The binder covers a patch of strands and loops on a phage head closure protein from an unclassified Novosphingobium, where exposed hydrophobic side chains lie alongside glutamates and arginines. All structures and outcomes here are computed predictions, not measurements, and may not reflect real binding.

Target: MADYGRNSGALRDRIQLRRMQLVDDGKGGQTKAPIIYAQPYARIEDLGGRESVIAHALQGIKAVRITIRWQEGVSEEDQVILPDGSEVTVTAPPTDPDYRRRWLVIMASNESVVRAE

Starting design, a 92-residue minibinder: SPEELKEIEEMAKQLKEYIERRIKREGLDNVTVEVEKTDDPNEFTLVIRYKKEEYLERLQRIAALQLLTVEEQNKPKGLPVKFDFEFIFENQ

Predicted starting complex, target first:
């Protein structure tokens, strides 16, 4: 089994799923605000320490595979707040690994956060 | 096998698509991505052409992250494929 996150006992970390949304500003207009829309339990796998192929180009960048129970509406524009408070952004469309709508796999990194410094 | 080669070509197309999507989202204009085959049918070079020298570091990070992502998404298939990148600055 390549994916430990498919066992519900392995989903032990609480994460926050966040998206920038338009919200009322109280004056008849709208402003963008970060909205936490879900707080699922997750399996978080650090992809650091992988051999050679990407180590040089991604030095100092955290990349993770996040597995949650399947849910609709997670997209490439979302951020994930990890249990330690750190932020990662989704890097690719989330996938349903066995097409049974039981699991959702989210690939994410902190590249955009690091780049903003 | 023929089926394996087809899956490898689909993976290469997936990688190109992921890189292109990310380039568009980051607003990097006038960048092209092409998949070039090598003499090894299991090996592909992604050729990324750009017209602004300041794009190079961002393009390298995009390519590396999308390669990691595609590899992880296809890891259960165990495909014997290798990807290389070429970054070509095209002065206007």
């Amino acid at each position: 089994m390549a994916d430990y996150g498919r066992n519900s006992g392995a989903l032990r970390d609480r994460i926050q799923l966040r998206r920038m949304q338009l919200v009322d500003d109280g004056k008849g207009g709208q402003t963008k605000a970060p909205i936490i829309y879900a707080q699922p339990y997750a399996r978080i796998e650090d992809l650091g320490g992988r051999e050679s192929v990407i180590a040089h180009a991604l030095q100092g960048i955290k990349a993770v595979r996040i597995t949650i129970r399947w849910q609709e509406g997670v997209s490439e524009e979302d951020q994930v707040i990890l249990p330690d408070g750190s932020e990662v952004t989704v890097t690719a469309p989330p996938t349903d690994p066995d097409y049974r709508r039981r699991w959702l796999v989210i690939m994410a990194s902190n590249e955009s956060v690091v780049r903003a410094e | 096998s023929p089926e394996e080669l087809k899956e490898i070509e689909e993976m290469a197309k997936q990688l190109k698509e992921y890189i292109e999507r990310r380039i568009k989202r980051e607003g990097l204009d006038n960048v092209t991505v092409e998949v070039e085959k090598t003499d090894d049918p299991n090996e592909f070079t992604l050729v990324i052409r750009y017209k602004k020298e300041e794009y190079l570091e961002r393009l390298q990070r995009i390519a590396a992250l999308q390669l990691l992502t595609v590899e992880e998404q296809n890891k259960p298939k165990g495909l014997p494929v290798k990807f290389d990148f070429e970054f070509i600055f095209e002065n206007q």

The binder's first helix meets target Glu76, Ala92 and Pro93. Its second helix covers target Leu47, Leu58 and Met107 and reaches target Arg50 and Arg65. Each variant is compared with the reference, the best design so far. Residues belong to the binder unless marked as the target's.

## Variant 1

Q: If leucine 65 to isoleucine and glutamine 66 to arginine are the only differences from the starting design, does binding stay the same?

A: No, predicted binding rises greatly, and this becomes the reference. In the second helix, Ile65 trades target Leu58 for target Ile61 and Thr91. Arg66 gives up a hydrogen bond to the backbone of target Thr91 but forms a salt bridge with target Glu111, as Arg22 now does too. Charge pairing and repacking may both help.

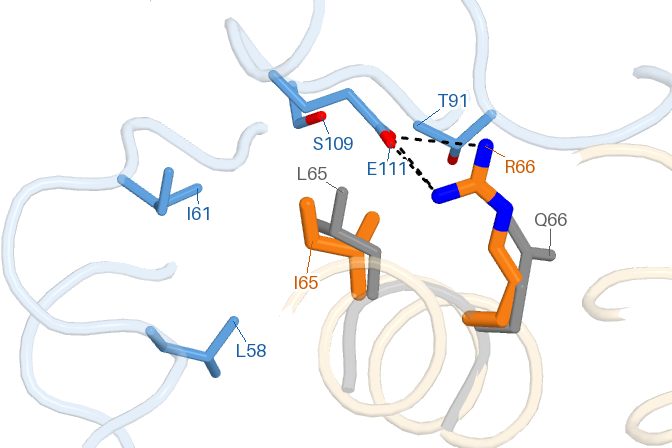
Leucine 65 to isoleucine and glutamine 66 to arginine, with old side chains gray, new ones orange, and target residues including Ile61, Thr91 and Glu111 blue. These views use one predicted model apiece and draw its polar contacts as dashes; some don't hold up in repeat predictions, and the text doesn't count them.

## Variant 2

Q: What is the expected affinity change for tyrosine 18 to phenylalanine with arginine 25 to proline?

A: A decrease. Phe18 rests on target Ala92 and Pro93 as tyrosine does, but Pro25 loses the hydrogen bond to the backbone of target Glu76. Proline, lacking an amide hydrogen, may also disturb the first helix.

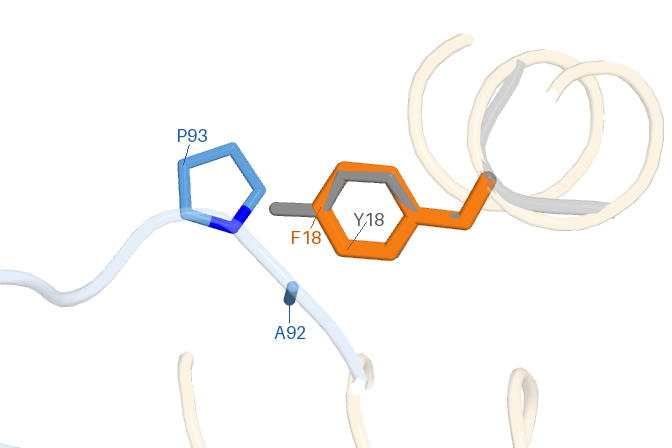
Tyrosine 18 to phenylalanine beside target Ala92 and Pro93.

## Variant 3

Q: Keep, cut or indifferent: arginine 21 to glutamine with alanine 63 to isoleucine?

A: Cut; predicted binding worsens sharply. In the reference, Arg21 pairs with target Glu76 and Ala63 grazes target Ile54. The variant cannot be placed reliably, so lost charge and added bulk are only possible causes.

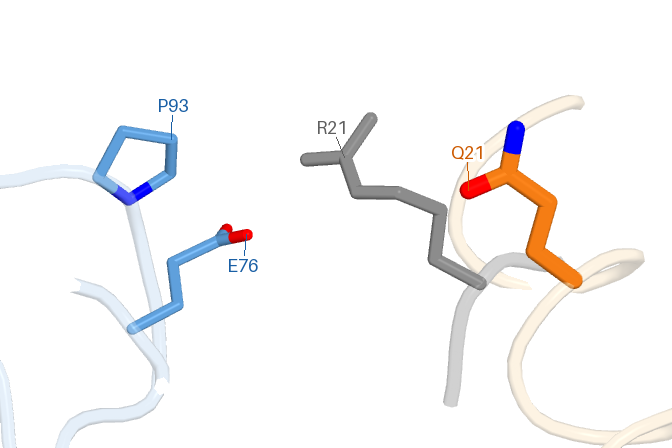
Arginine 21 to glutamine with target Glu76 and Pro93.

## Variant 4

Q: With only arginine 25 to lysine and alanine 64 to glycine, does binding hold steady?

A: No, it is predicted to fall steeply. Lys25 keeps the charge but loses the hydrogen bond to target Glu76. Gly64 lacks the methyl group that rests on target Leu58 and may loosen the second helix. Gln60 and Phe87 also slip off target Ile54.

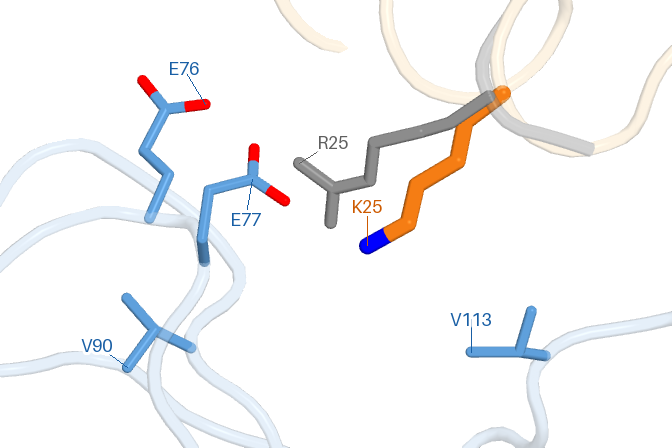
Arginine 25 to lysine near target Glu76 and Glu77.

## Variant 5

Q: How is affinity expected to change with glutamate 72 to aspartate and phenylalanine 87 to isoleucine?

A: It decreases. In the second helix, Glu72 pairs with target Arg50 and Arg65, whereas the shorter Asp72 reaches only the latter. In the third strand, Ile87 merely brushes target Ile54, where the ring lies snugly. Both edits plausibly sacrifice reach.

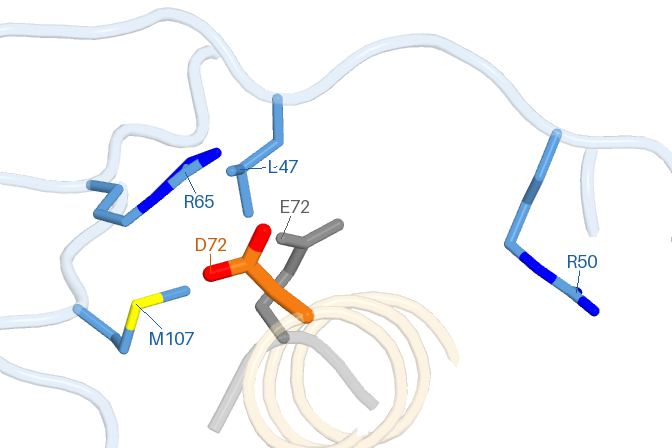
Glutamate 72 to aspartate with target Arg50 and Arg65.

## Variant 6

Q: What is the call on glutamate 26 to asparagine with glutamate 72 to tyrosine: keep, cut or indifferent?

A: Cut; modelled binding worsens. Asn26 removes a negative charge near target Glu111. Tyr72 still covers target Leu47 and Met107 but forms neither salt bridge, a loss that probably outweighs any relief from repulsion.

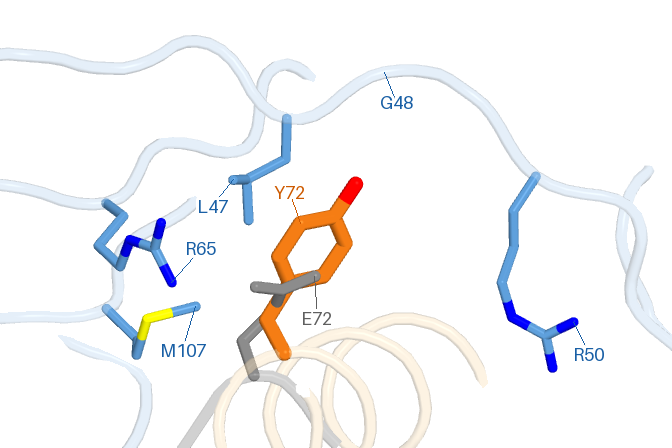
Glutamate 72 to tyrosine among target Leu47, Arg50, Arg65 and Met107.

## Variant 7

Q: If arginine 21 to histidine and threonine 69 to histidine are the only edits, is binding unchanged?

A: No, predicted binding drops greatly. His21 offers target Glu76 a hydrogen bond in place of a salt bridge. His69 stays against target Met107 but loses the hydrogen bond to target Thr91. Its ring may crowd the interface, since nearby Ile65 leaves target Thr91 and Ser109.

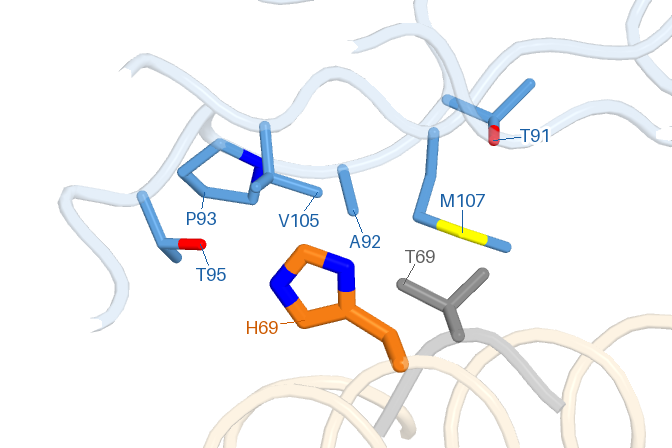
Threonine 69 to histidine beside target Thr91 and Met107.

## Variant 8

Q: What affinity change is expected from arginine 22 to valine with glutamate 72 to lysine?

A: A large decrease. Val22, in the first helix, cannot pair with target Glu111. Lys72 gains a hydrogen bond to the backbone of target Leu47, but replaces the salt bridges to target Arg50 and Arg65 with a charge they probably repel.

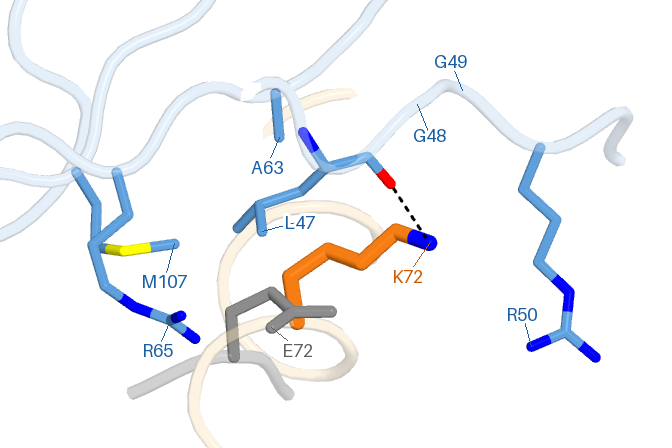
Glutamate 72 to lysine with target Leu47, Arg50 and Arg65.

## Variant 9

Q: Arginine 22 to valine with arginine 66 to leucine: keep, cut or indifferent?

A: Cut; computed binding is much weaker. Val22 makes no lasting contact, and Leu66 only skims target Thr91. Both salt bridges to target Glu111 disappear, suggesting that hydrocarbon side chains suit this acidic spot poorly.

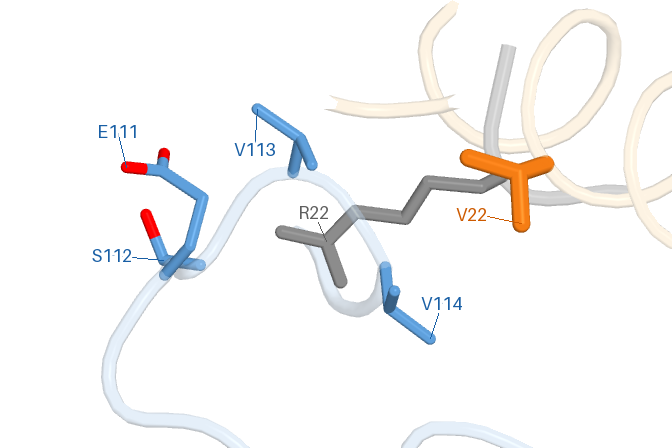
Arginine 22 to valine near target Glu111 and Ser112.

## Variant 10

Q: Does binding remain the same after just glutamine 73 to valine and phenylalanine 87 to arginine?

A: No, it is predicted to weaken greatly. In the reference, Gln73 hydrogen-bonds to the backbone of target Pro93 and leans on target Thr95, while Phe87 covers target Ile54. Valine's side chain cannot hydrogen-bond, and arginine may suit a hydrophobic partner poorly, but the variant's placement is too uncertain to confirm either cause.

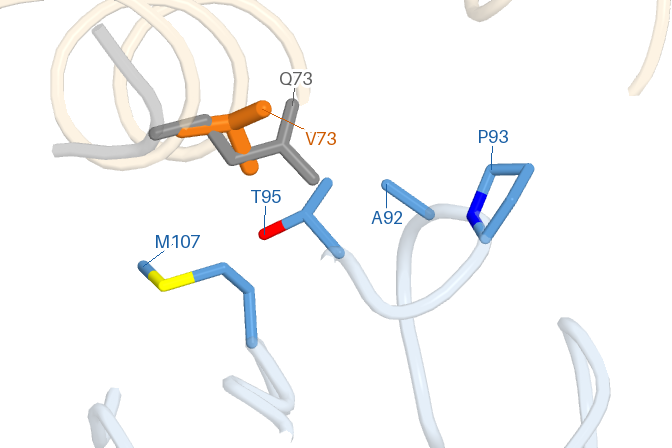
Glutamine 73 to valine with target Pro93 and Thr95.

## Variant 11

Q: What is the expected effect on affinity of arginine 25 to lysine with phenylalanine 87 to methionine?

A: A large decrease. Lys25 lets go of target Glu76, and Met87 of target Ile54, which also loses Gln60. Although hydrophobic, flexible methionine may be a poor substitute for a broad, rigid ring.

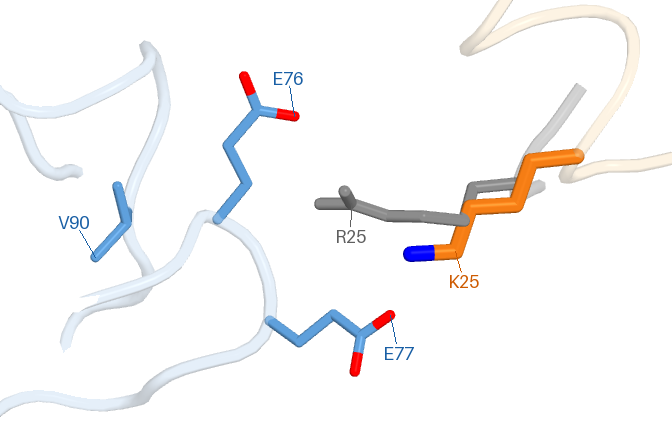
Arginine 25 to lysine with target Glu76, Glu77 and Val90.

## Variant 12

Q: Keep, cut or indifferent: leucine 68 to phenylalanine with threonine 69 to isoleucine?

A: Cut; predicted binding is far worse. In the reference, Leu68 sits against target Leu47 and Arg50, and Thr69 hydrogen-bonds to target Thr91. The edits add bulk to the second helix and remove a hydroxyl. Either could spoil the fit, but no dependable arrangement emerges to show how.

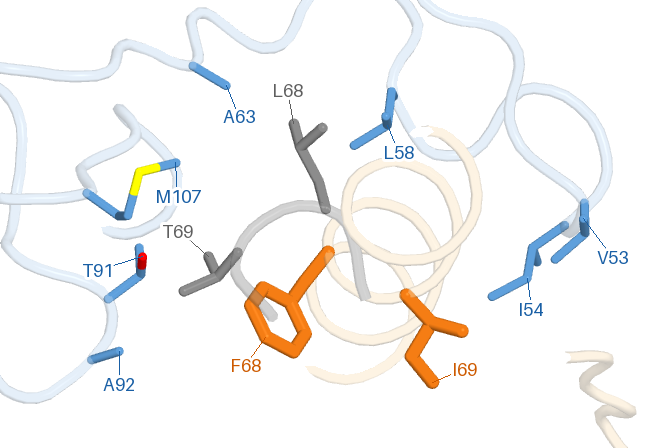
Leucine 68 to phenylalanine and threonine 69 to isoleucine, laid onto the reference's pose, near target Ile54, Leu58, Thr91 and Met107.

## Variant 13

Q: If only arginine 25 to lysine and arginine 66 to leucine differ from the reference, does binding stay level?

A: No, modelled binding decreases. Leu66 still touches target Thr91 but cannot pair with target Glu111, while Lys25 swaps its hydrogen bond for a salt bridge with target Glu77. The drop is milder than in variant 9, which shares Leu66, perhaps because Arg22 remains.

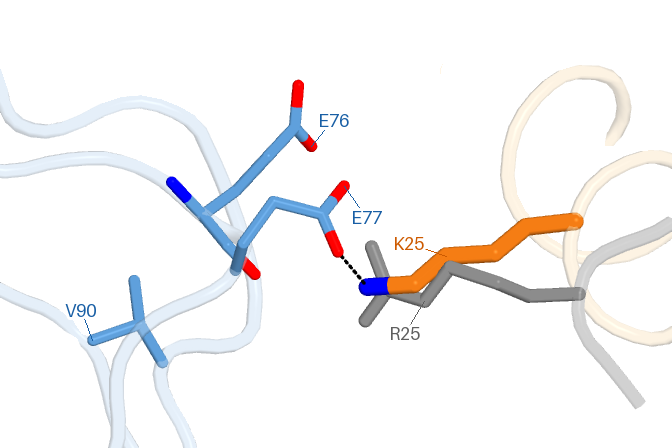
Arginine 25 to lysine beside target Glu76 and Glu77.

## Variant 14

Q: How is affinity expected to respond to arginine 25 to glutamine with phenylalanine 83 to tryptophan?

A: It decreases. Gln25 loses the hydrogen bond to target Glu76 and only grazes target Val114. In the third strand, Trp83 hardly reaches target Val53, just like phenylalanine. The larger ring seems to offer nothing to offset the lost bond and charge.

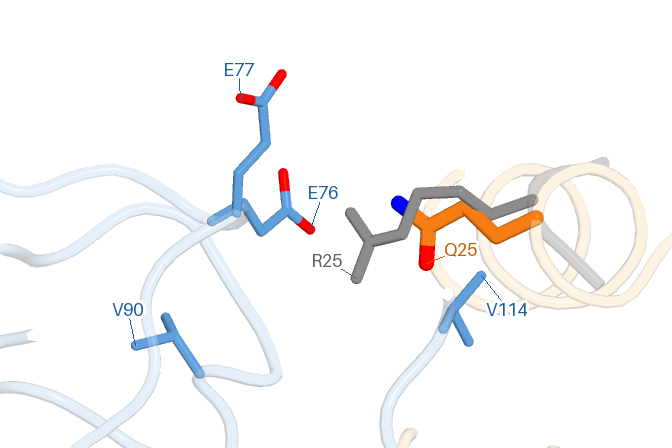
Arginine 25 to glutamine with target Glu76, Glu77 and Val114.

## Variant 15

Q: What is the call on glutamate 26 to glutamine with glutamate 36 to glutamine: keep, cut or indifferent?

A: Keep; predicted binding improves, and this becomes the reference. Gln26 lightly touches target Ser112 and removes a like charge beside target Glu111, this time with Glu72 intact. Position 36, in the first strand, has no steady contact before or after. Reduced repulsion is a reasonable explanation, though neither edit is tested alone.

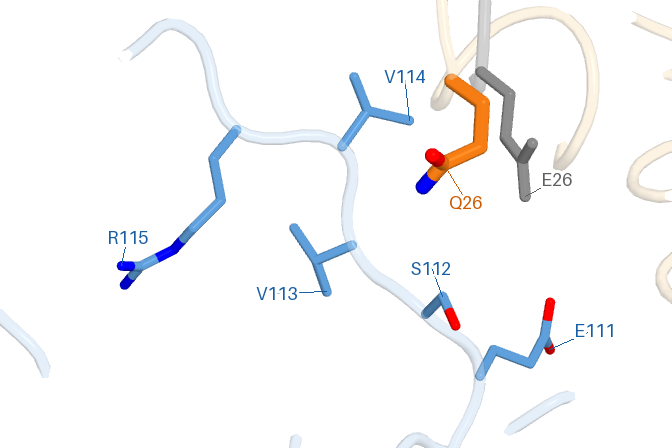
Glutamate 26 to glutamine near target Glu111, Ser112 and Arg115.

## Variant 16

Q: With arginine 66 to serine and proline 76 to alanine as the only differences from the new reference, is binding the same?

A: No, it is predicted to fall sharply. Short, neutral Ser66 loses the salt bridges to target Glu77 and Glu111 and the contact with target Thr91. Ala76 gives up a faint touch on target Pro97. Arg22 finds new hydrogen bonds but leaves target Glu77, so poorer charge pairing is a likely cause.

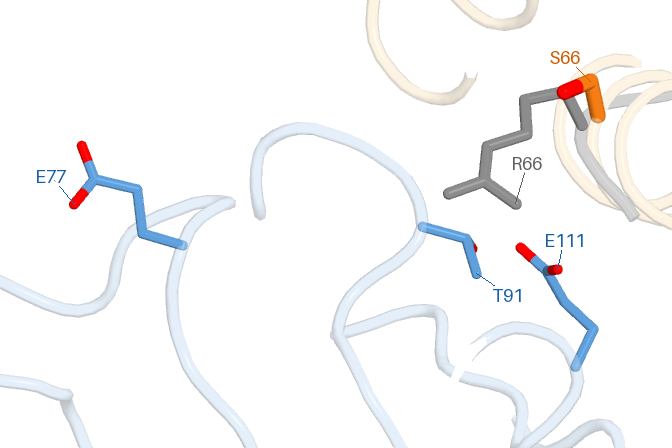
Arginine 66 to serine with target Glu77, Thr91 and Glu111.

## Variant 17

Q: What is the expected affinity change for glutamine 73 to phenylalanine with phenylalanine 87 to glutamine?

A: A large decrease. A bulky ring replaces the glutamine lying on target Thr95, and a polar amide replaces the ring on target Ile54. Both may be mismatches, but the variant has no trustworthy bound position from which to judge.

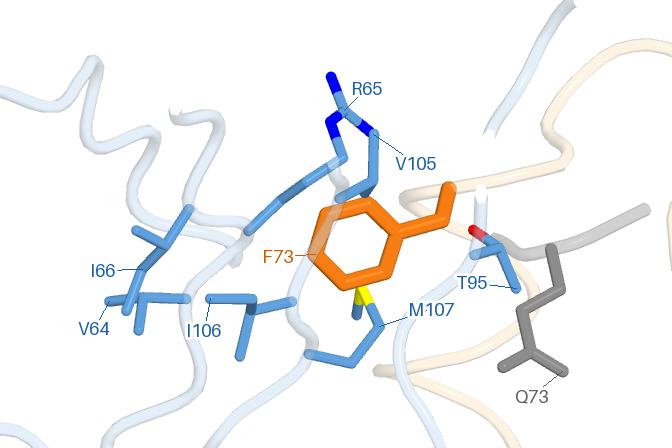
Glutamine 73 to phenylalanine, laid onto the reference's pose, near target Arg65, Thr95 and Met107.

## What this target wants

The best design overall is variant 15, predicted to bind far better than the start. It carries leucine 65 to isoleucine, glutamine 66 to arginine, glutamate 26 to glutamine and glutamate 36 to glutamine.

Final design: SPEELKEIEEMAKQLKEYIERRIKRQGLDNVTVEVQKTDDPNEFTLVIRYKKEEYLERLQRIAAIRLLTVEEQNKPKGLPVKFDFEFIFENQ

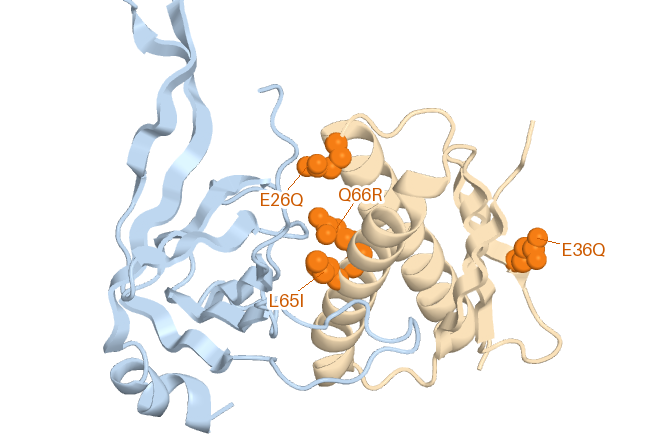
The final complex, with the target pale blue, the binder pale orange and side chains that differ from the start as orange spheres.

The predictions favor matching both charged regions. Around target Glu76, Glu77 and Glu111, that means arginines at binder positions 21, 22, 25 and 66, with neutral glutamine at 26. Facing target Arg50 and Arg65, it means glutamate at 72, long enough to reach both.

Elsewhere they favor compact packing along the second helix: Ala64 on target Leu58, Ile65 on target Ile61, Leu68 on target Leu47, Thr69 hydrogen-bonded to target Thr91, and Gln73 on target Thr95. From the third strand, Phe87 supplies an aromatic ring for target Ile54.

They disfavor replacing those arginines, shortening or removing the acid at 72, adding bulk at 63, 68 or 69, putting glycine at 64 or proline at 25, and giving up the ring at 87. Because every variant pairs two edits, these preferences for individual positions remain inferences.